The starting design was a 120-residue nanobody that sat against a largely helical patch of a Clostridium glycerophosphodiester phosphodiesterase. All structures and outcomes here were computed rather than measured, with the effect of each change inferred from how a structure prediction model rated the interface.

Target sequence: MNILNIAHRGYSGKFDENTMIAFKKAIEYGADGIETDIQLSKDGVPVIIHDETLDRTTNGQGFVKDFTFDELKVFRTKSVGQVKELKKDVESNYTLEEIEHFNNNDGEEIPALEELLKLVAESDLKLLNLELKNSIVEYEGMEEKVLDMILKYGLMDRVIISTFNHLSLVKVRKLDSEIKLGALTETTLANVPRYLNDIKVQCYHPYFPSILNEEYMKEIKSGGIMVNPYTINTKDHMLKVIKAGVDCIITNEVELLNSILK

Starting nanobody: EVQLVESGGGLVQPGGSLRLSCAASGFSIHHYAMAWFRQAPGKEREFVAESGRFGSTYYGASVVGRFTMSRDDSKNTVYLQMNSLRAEDTAVYYCAAQQYGGASGEYQYWGQGTLVTVSS

Predicted structure:
């Protein structure tokens, strides 16, 4: 069984999502890949943050696109959800080295994409999945900027570019004939192999419950489609998607998934 | 032999425009990120613009909105269109090339530079 463990926004079950520590810890704790989210700053710098706004995960407010990268570097992440709860008892939930990191840092910075690409290029990480967040905000030149940056670090063969904006995938394919592309969807998409072949996309990134249907999954796999569902965070759901025969599992829970796959 | 040769520098009045060219020989710019830098007397070398193979462009904060970089891989040449020039744009302008997949973000090839003077 050769299913890849993909760290959703880094090791986000234990560290602040979409931060350099979450990415470094994903590699340290044995993830096969990293998935992350790309926005552009006001001055066109690719930056790593999921939401179009700063409010949920940082001490800032407002749209990412309205700040230059130098302005974005001033903000710090705030722990939310499970990470906030784990940090109420750092001695039980983290290593001494991790506690020291938290003590020496007042939250984490918003990374530039270039920082993550440099980290990955210096590692043997198998896969980097870059989601373009261009379905709500239109980012002129985003595809070109991201492609050129991937090429700069020699990572074209280890990257999947994914997005919910399938027109952007068509644009990327016009720019480059070989990079792997992933079609993200929350809907149960009919005729997946034909559709993806028509737009020259190799990977299907569904919200996972749809691919628990055996007949649907059989059809998709018969087309040679790589299937990479999101976001699988419980043992029960991990076992179900493993049985379905997926290629990658996108998870917040790097260690839990490794305990099942190994 | 690898060479980058800038041209088009000269004296121009404030508010004026100038177009620089950089012709590459001995290698294909298709495999490189191409950039412009400048250095004013007594100052550190400053990033001006970069253009990638897929058409990405980046500009330094001091020139964004006034300068436009372009590349023509078929002619092995890059250009810098400089509009709304100011006295502080006076510098020697250098063309540079960074090989894709290389370490550390260093530019391996540099031109000799071309002088731009913005003065009344």
């Amino acid at each position: 069984m050769n299913i890849l463990n993909i760290a959703h926004r880094g090791y986000s079950g234990k560290f602040d999502e979409n931060t350099m520590i979450a990415f470094k810890k994903a590699i340290e704790y044995g993830a096969d890949g990293i998935e992350t989210d790309i926005q552009l700053s006001k001055d066109g710098v690719p930056v790593i943050i999921h939401d179009e706004t700063l409010d949920r995960t940082t001490n800032g407010q407002g749209f990412v696109k309205d700040f230059t990268f130098d302005e974005l570097k001033v903000f710090r992440t705030k722990s939310v959800g499970q990470v906030k709860e784990l940090k109420k008892d750092v001695e039980s939930n983290y290593t001494l080295e991790e506690i020291e990191h938290f003590n020496n840092n007042d939250g984490e910075e918003i990374p530039a994409l270039e920082e993550l690409l440099k980290l990955v290029a210096e590692s043997d990480l198998k896969l980097l999945n870059l989601e373009l967040k261009n379905s709500i905000v239109e980012y002129e030149g985003m595809e070109e900027k991201v492609l050129d940056m991937i090429l700069k670090y020699g990572l074209m063969d280890r990257v999947i570019i994914s997005t919910f904006n399938h027109l952007s995938l068509v644009k990327v394919r016009k720019l480059d004939s070989e990079i792997k592309l992933g079609a993200l969807t929350e809907t149960t998409l009919a005729n997946v192999p034909r559709y993806l072949n028509d737009i020259k996309v190799q990977c299907y990134h569904p919200y996972f419950p749809s691919i628990l249907n055996e007949e649907y999954m059989k059809e998709i796999k018969s087309g040679g489609i790589m299937v990479n569902p999101y976001t699988i965070n419980t043992k029960d759901h991990m076992l179900k998607v493993i049985k379905a025969g997926v290629d990658c599992i996108i998870t917040n829970e790097v260690e839990l998934l490794n305990s099942i796959l190994k | 032999e690898v060479q980058l040769v800038e041209s088009g520098g000269g004296l121009v009045q404030p508010g004026g425009s100038l177009r620089l060219s950089c012709a590459a020989s001995g290698f294909s710019i298709h495999h490189y990120a191409m950039a412009w830098f400048r250095q004013a007397p007594g100052k550190e070398r400053e990033f001006v613009a970069e253009s990638g193979r897929f058409g990405s462009t980046y500009y330094g904060a001091s020139v964004v909105g006034r300068f436009t970089m372009s590349r023509d891989d078929s002619k092995n040449t890059v250009y810098l269109q400089m509009n709304s020039l100011r006295a502080e744009d006076t510098a020697v302008y250098y063309c540079a090339a960074q090989q894709y997949g290389g370490a550390s973000g260093e530019y391996q090839y540099w031109g000799q530079g071309t002088l731009v003077t913005v003065s009344s």

Numbering is sequential along each chain and follows no antibody scheme. In the binder's CDR2, the backbone from Arg53 to Ser56 hydrogen-bonded to target Asp148, Phe54 lay among several target side chains, and Tyr58 rested on target Pro46. In CDR3, Tyr100 leaned on target Leu151 and Lys152, while Gly101 made a backbone-to-backbone hydrogen bond with that lysine. This design was the first incumbent, the best so far, from which a variant was made and against which it was judged.

The first variant changed phenylalanine 54 to glycine and tyrosine 100 to histidine. Phe54 had touched target Glu144, Leu147, Asp148, Leu151, Met156, Leu175 and Asp176, and Tyr100 had touched target Leu151 and Lys152. The predicted effect was strongly negative. The nanobody could no longer be placed with confidence. Losing a ring from a leucine-rich surface was a likely cause, though the histidine may have contributed.

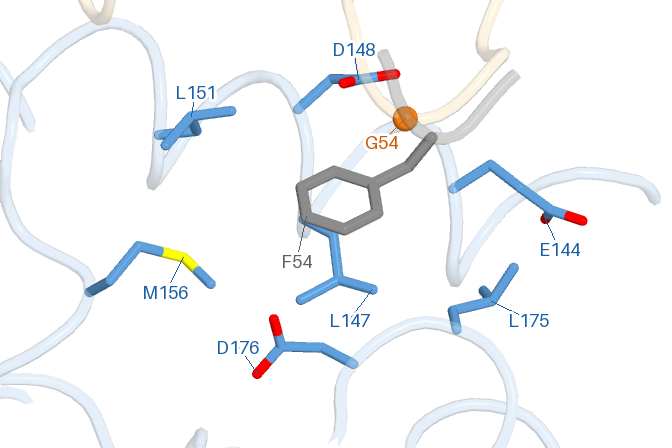
Phenylalanine 54 to glycine, laid onto the starting pose, with the old side chain gray, the new residue orange and target residues, including Leu147, Leu151 and Leu175, blue. These views use one predicted model apiece and draw its polar contacts as dashes; the text follows the consensus of the predictions, so the two can differ.

Next came arginine 53 to methionine. The arginine had lain against target Leu151 and bonded through its backbone to target Asp148. This edit was computed to be unfavorable. Methionine kept both contacts, while binder Tyr100 gained a hydrogen bond to target Asp148 and binder Phe54 left target Met156. Those shifts explained little, but a positive charge may have suited the acidic neighborhood.

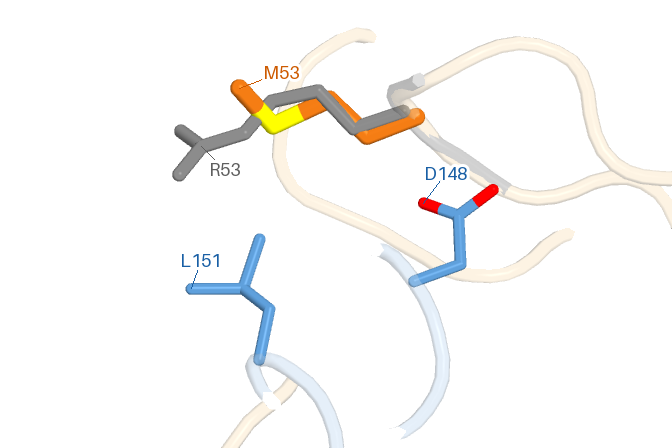
Arginine 53 to methionine, beside target Asp148 and Leu151.

Another variant paired glycine 52 to alanine with glycine 55 to serine. Gly52 had grazed target Asp148, and the Gly55 backbone had hydrogen-bonded to it. The pair was computed to be highly unfavorable, and no reliable pose emerged. Glycine fits tight spaces and allows backbone angles that other residues resist, so either edit could have distorted the turn.

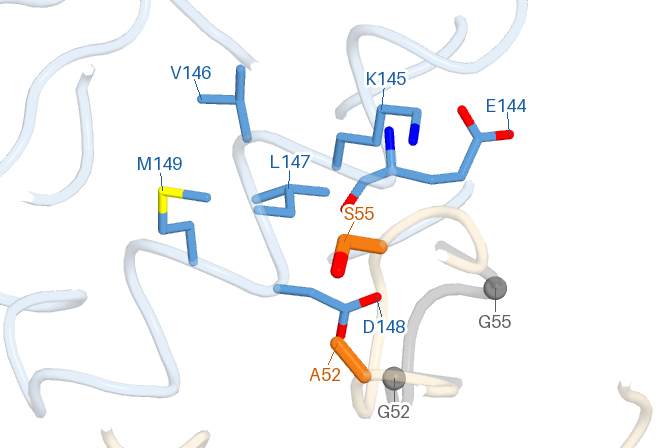
Glycine 52 to alanine and glycine 55 to serine, laid onto the starting pose near target Glu144 through Met149.

In CDR3, glutamine 98 to valine was tried with alanine 103 to proline. Gln98 had only brushed target Lys152, and Ala103 had no lasting contact. The predicted effect was positive, and this variant became the incumbent. Val98 still brushed the lysine, and Pro103 just reached target Ala121. Elsewhere, binder Glu50 gained a salt bridge to target Lys152, binder Tyr58 a hydrogen bond to the target Lys145 backbone, and binder Val64 a contact with target Asp43, although binder Phe54 lost target Met156. Both new residues restrict backbone motion, so either may have adjusted how the nanobody sat.

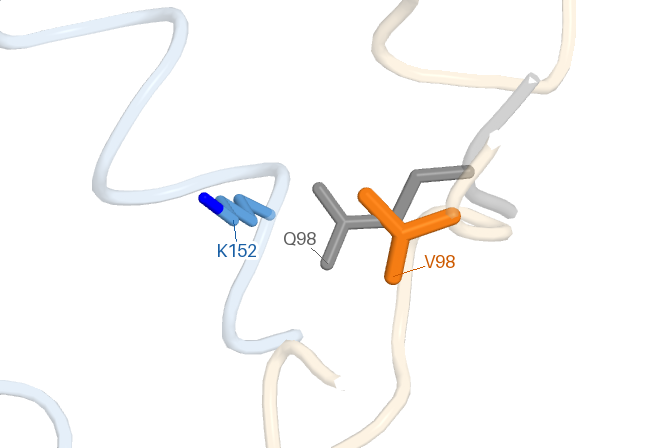
Glutamine 98 to valine, next to target Lys152.

Serine 56 to tyrosine was then combined with glycine 105 to phenylalanine. Ser56 had nestled against target Glu144, Lys145 and Asp148, hydrogen-bonding to the aspartate, while Gly105 had skimmed target Lys152 and Tyr153. Together the edits had a large negative predicted effect. With no trustworthy pose, the reason stayed uncertain, but one or both sites may have lacked room for a ring.

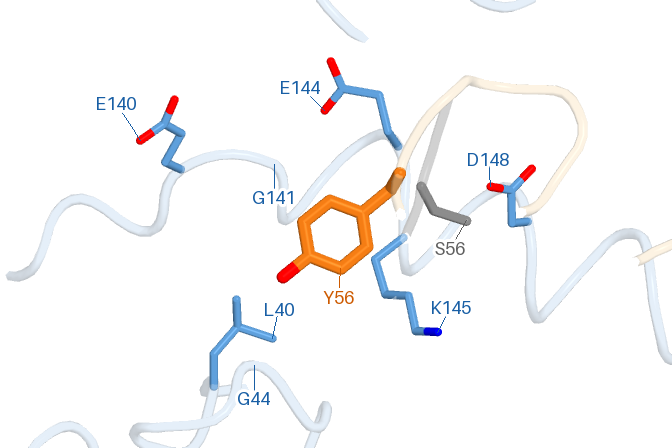
Serine 56 to tyrosine, with target residues including Glu144, Lys145 and Asp148.

A single edit took tyrosine 58 to methionine. In the incumbent, the tyrosine had contacted target Pro46, Lys145 and Met149 and hydrogen-bonded to that lysine's backbone. Computed to be favorable, the edit was carried forward. Met58 lay against target Val45, Pro46 and Lys145. A flexible, nonpolar chain probably fitted this patch well enough to outweigh losing both the tyrosine's hydrogen bond and the one from binder Gly55 to target Asp148.

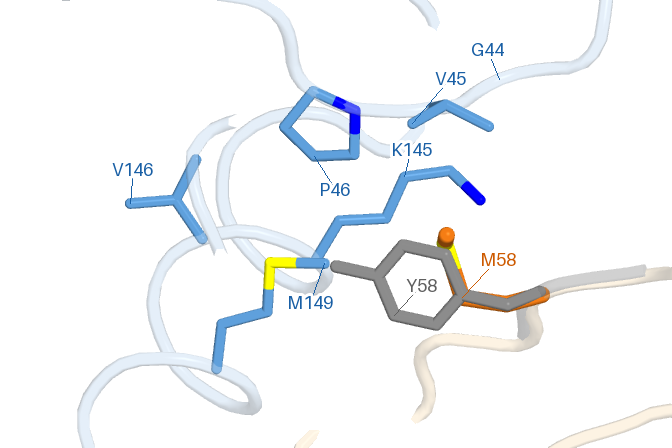
Tyrosine 58 to methionine, near target Val45, Pro46, Lys145 and Met149.

Histidine 31 to aspartate came with glycine 102 to asparagine. His31, in CDR1, had made no steady contact, and Gly102 had lightly touched target Lys152. The predicted effect was positive, so both edits were kept. Asp31 remained off the interface, but Asn102 formed a backbone-to-backbone hydrogen bond with target Lys152, and binder Met58 reached target Met149. The new bond was a plausible explanation, though the added charge at binder position 31 could not be ruled out.

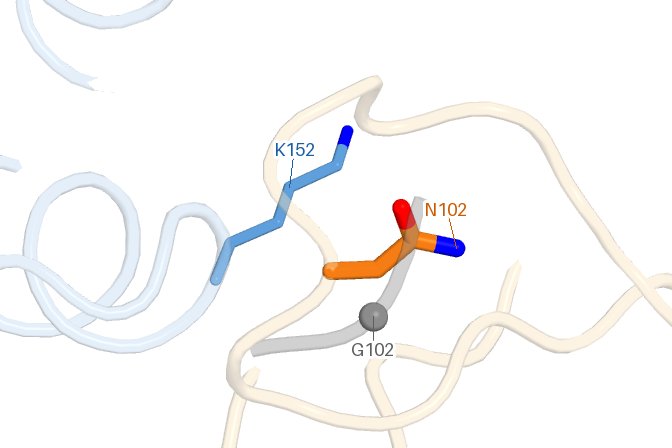
Glycine 102 to asparagine, alongside target Lys152.

The next variant changed glycine 52 to lysine and glutamate 106 to serine. Gly52 had been in faint contact with target Asp148, and Glu106 had no regular target partner. This combination was computed to be strongly unfavorable. No dependable placement was found, perhaps because a long side chain could not fit at the start of the CDR2 turn, although the serine's share was unknown.

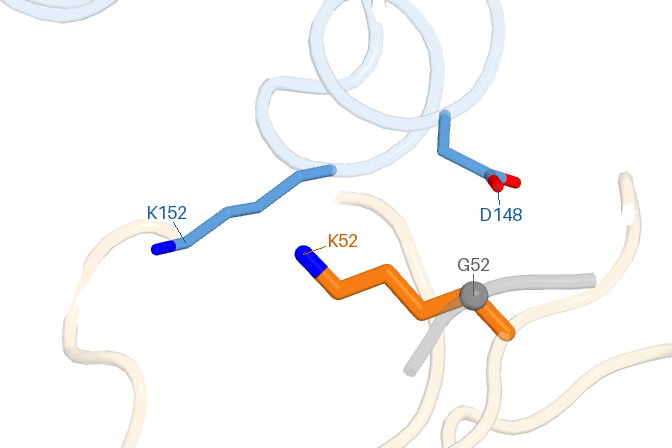
Glycine 52 to lysine, with target Asp148 and Lys152.

Arginine 53 to lysine was tested alongside serine 56 to glycine. Both old residues had hydrogen-bonded to target Asp148, with the arginine also touching target Leu151 and the serine target Glu144 and Lys145. The variant was computed to be favorable and replaced the incumbent. Lys53 preserved the arginine's contacts and charge, whereas Gly56 kept only its backbone bond. Binder Gly55 regained its bond to target Asp148, and binder Tyr100 slipped off target Lys152. Glycine may have let the turn settle around the aspartate, but neither edit was tested alone.

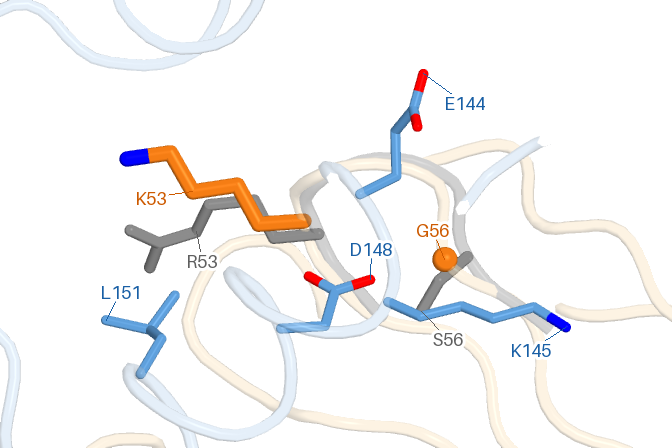
Arginine 53 to lysine and serine 56 to glycine, facing target Glu144, Lys145, Asp148 and Leu151.

Tyrosine 100 to serine altered a residue that by then rested only on target Leu151. The predicted effect was sharply negative. Serine still touched the leucine, but packing was lost between binder Glu50 and target Lys152, and between binder Phe54 and target Glu144. The large ring presumably covered more surface and braced its neighbors, which would explain why a residue with so little listed contact mattered so much.

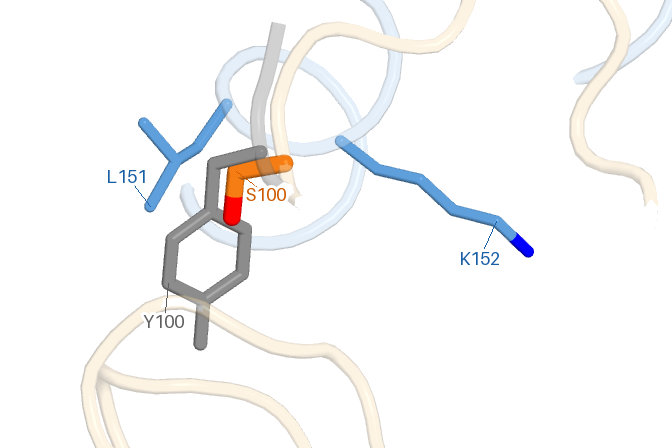
Tyrosine 100 to serine, by target Leu151 and Lys152.

Glycine 105 to aspartate added a side chain where the binder had merely skirted target Lys152 and Tyr153. It was computed to be unfavorable. Asp105 made a salt bridge to target Lys118 and a hydrogen bond to target Tyr153, but also came close to target Glu114. Repulsion between the acids, or the loss of glycine's flexibility, may have cost more than the new bonds returned.

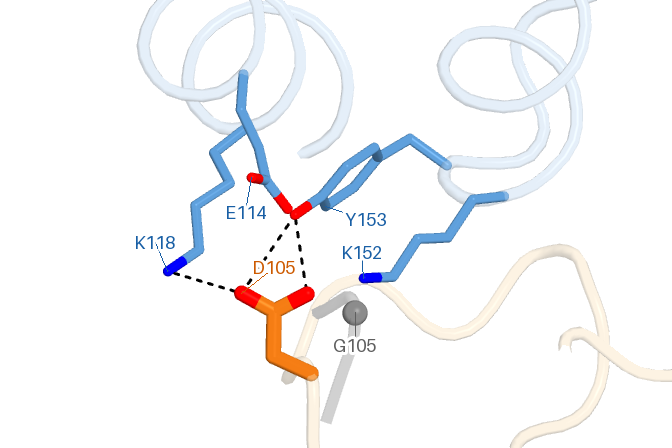
Glycine 105 to aspartate, among target Glu114, Lys118, Lys152 and Tyr153.

In CDR2, glycine 56 to aspartate accompanied methionine 58 to tryptophan. The Gly56 backbone had bonded to target Asp148, and Met58 had covered target Val45, Pro46, Lys145 and Met149. A large negative effect was predicted. Asp56 formed a salt bridge with target Lys145, and Trp58 added target Gly44 to the methionine's contacts. However, binder positions 55 and 56 lost their backbone bonds to target Asp148, and binder Phe54 left target Asp176, suggesting that extra bulk had displaced the turn.

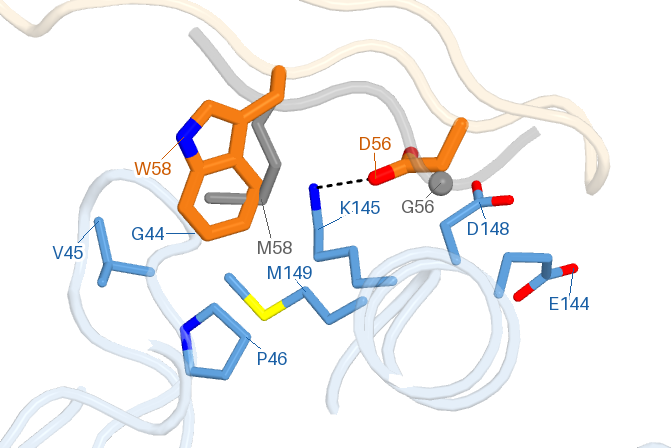
Glycine 56 to aspartate and methionine 58 to tryptophan, near target Val45, Pro46, Lys145 and Asp148.

Glycine 56 to serine was paired with glutamine 99 to leucine. Gly56 had offered only its backbone to target Asp148, and Gln99 had scarcely met target Lys152. Here the predicted effect was negative. Leu99 stayed equally marginal, and Ser56 recovered its earlier contacts, but binder Gly55 lost its bond to target Asp148 and binder Met58 left target Met149. This fitted a preference for glycine at binder position 56 without proving it.

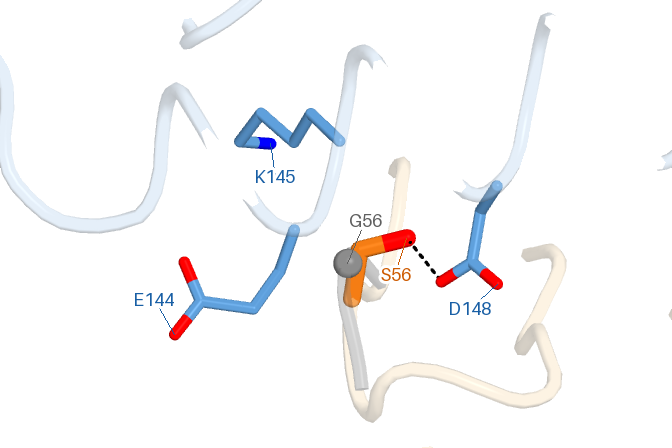
Glycine 56 to serine, with target Glu144, Lys145 and Asp148.

Another variant joined glycine 101 to aspartate with glycine 105 to isoleucine. Gly101 had bonded backbone to backbone with target Leu151 and Lys152, while Gly105 had grazed target Lys152 and Tyr153. The result was computed to be very unfavorable. Ile105 pressed on those same neighbors, but Asp101 kept only the bond to the leucine, and binder Glu50 stopped packing against the lysine. Either side chain could have pushed CDR3 out of alignment.

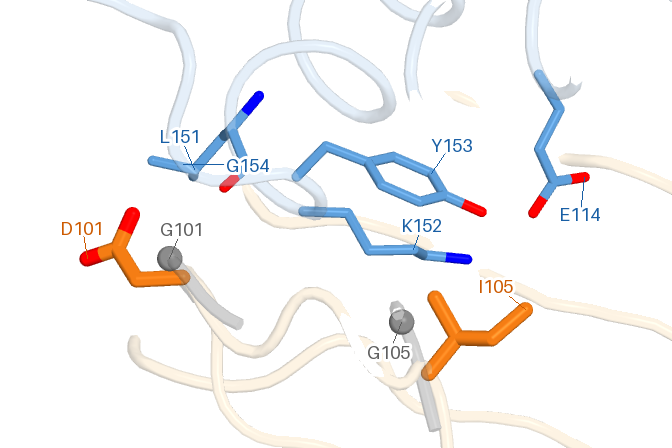
Glycine 101 to aspartate and glycine 105 to isoleucine, beside target Leu151, Lys152 and Tyr153.

Glutamate 50 to asparagine was tried with tyrosine 107 to phenylalanine. Glu50 had lain against target Lys152 in a salt bridge, whereas Tyr107 had hardly touched that lysine. The predicted effect was negative. Phe107 remained peripheral and Asn50 made no steady contact, so the missing charge pair was the likelier cause.

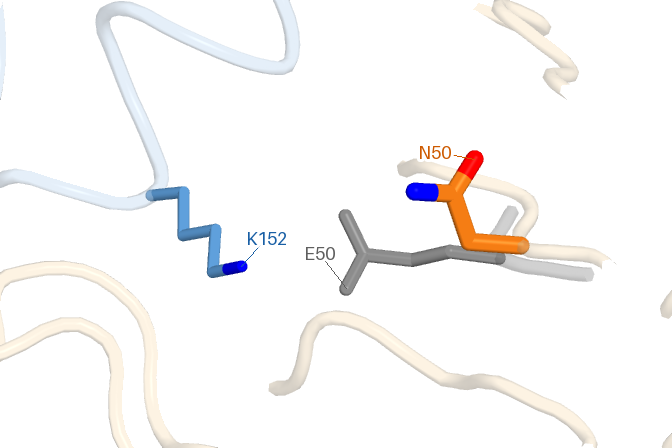
Glutamate 50 to asparagine, near target Lys152.

The best design overall was therefore the incumbent formed when Lys53 and Gly56 joined the binder's Asp31, Met58, Val98, Asn102 and Pro103. Relative to the start, these edits were together computed to be strongly favorable, and the interface was predicted with confidence.

Final nanobody: EVQLVESGGGLVQPGGSLRLSCAASGFSIHDYAMAWFRQAPGKEREFVAESGKFGGTMYGASVVGRFTMSRDDSKNTVYLQMNSLRAEDTAVYYCAAVQYGNPSGEYQYWGQGTLVTVSS

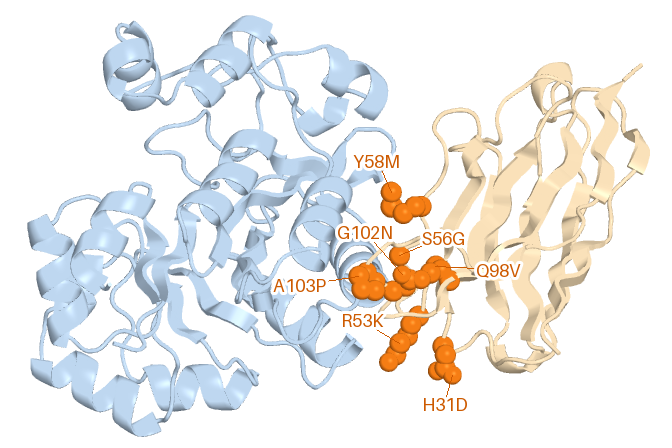
The whole final complex, with the target pale blue, the binder pale orange and side chains that differ from the start as orange spheres.

The predictions favored a binder that engaged target Asp148 with the backbone of CDR2, and target Leu151 and Lys152 with the backbone of CDR3 positions 101 and 102. Around those bonds they favored aromatic rings at binder positions 54 and 100, with the clearer evidence for 100, a positive side chain at 53, a flexible nonpolar one at 58, and probably an acid at 50 to pair with target Lys152. Binder Val98 and Pro103, which ended up against target Lys152 and Ala121 respectively, were supported only as a pair.

The predictions disfavored variants that shrank those rings, removed those charges, or put larger residues in place of glycine at binder positions 52, 55, 56, 101 and 105, although only 105 among these glycines was tested alone. On this surface, an added salt bridge or broader contact was not enough, and the predictions generally favored keeping the loops compact so that their backbones could reach the target.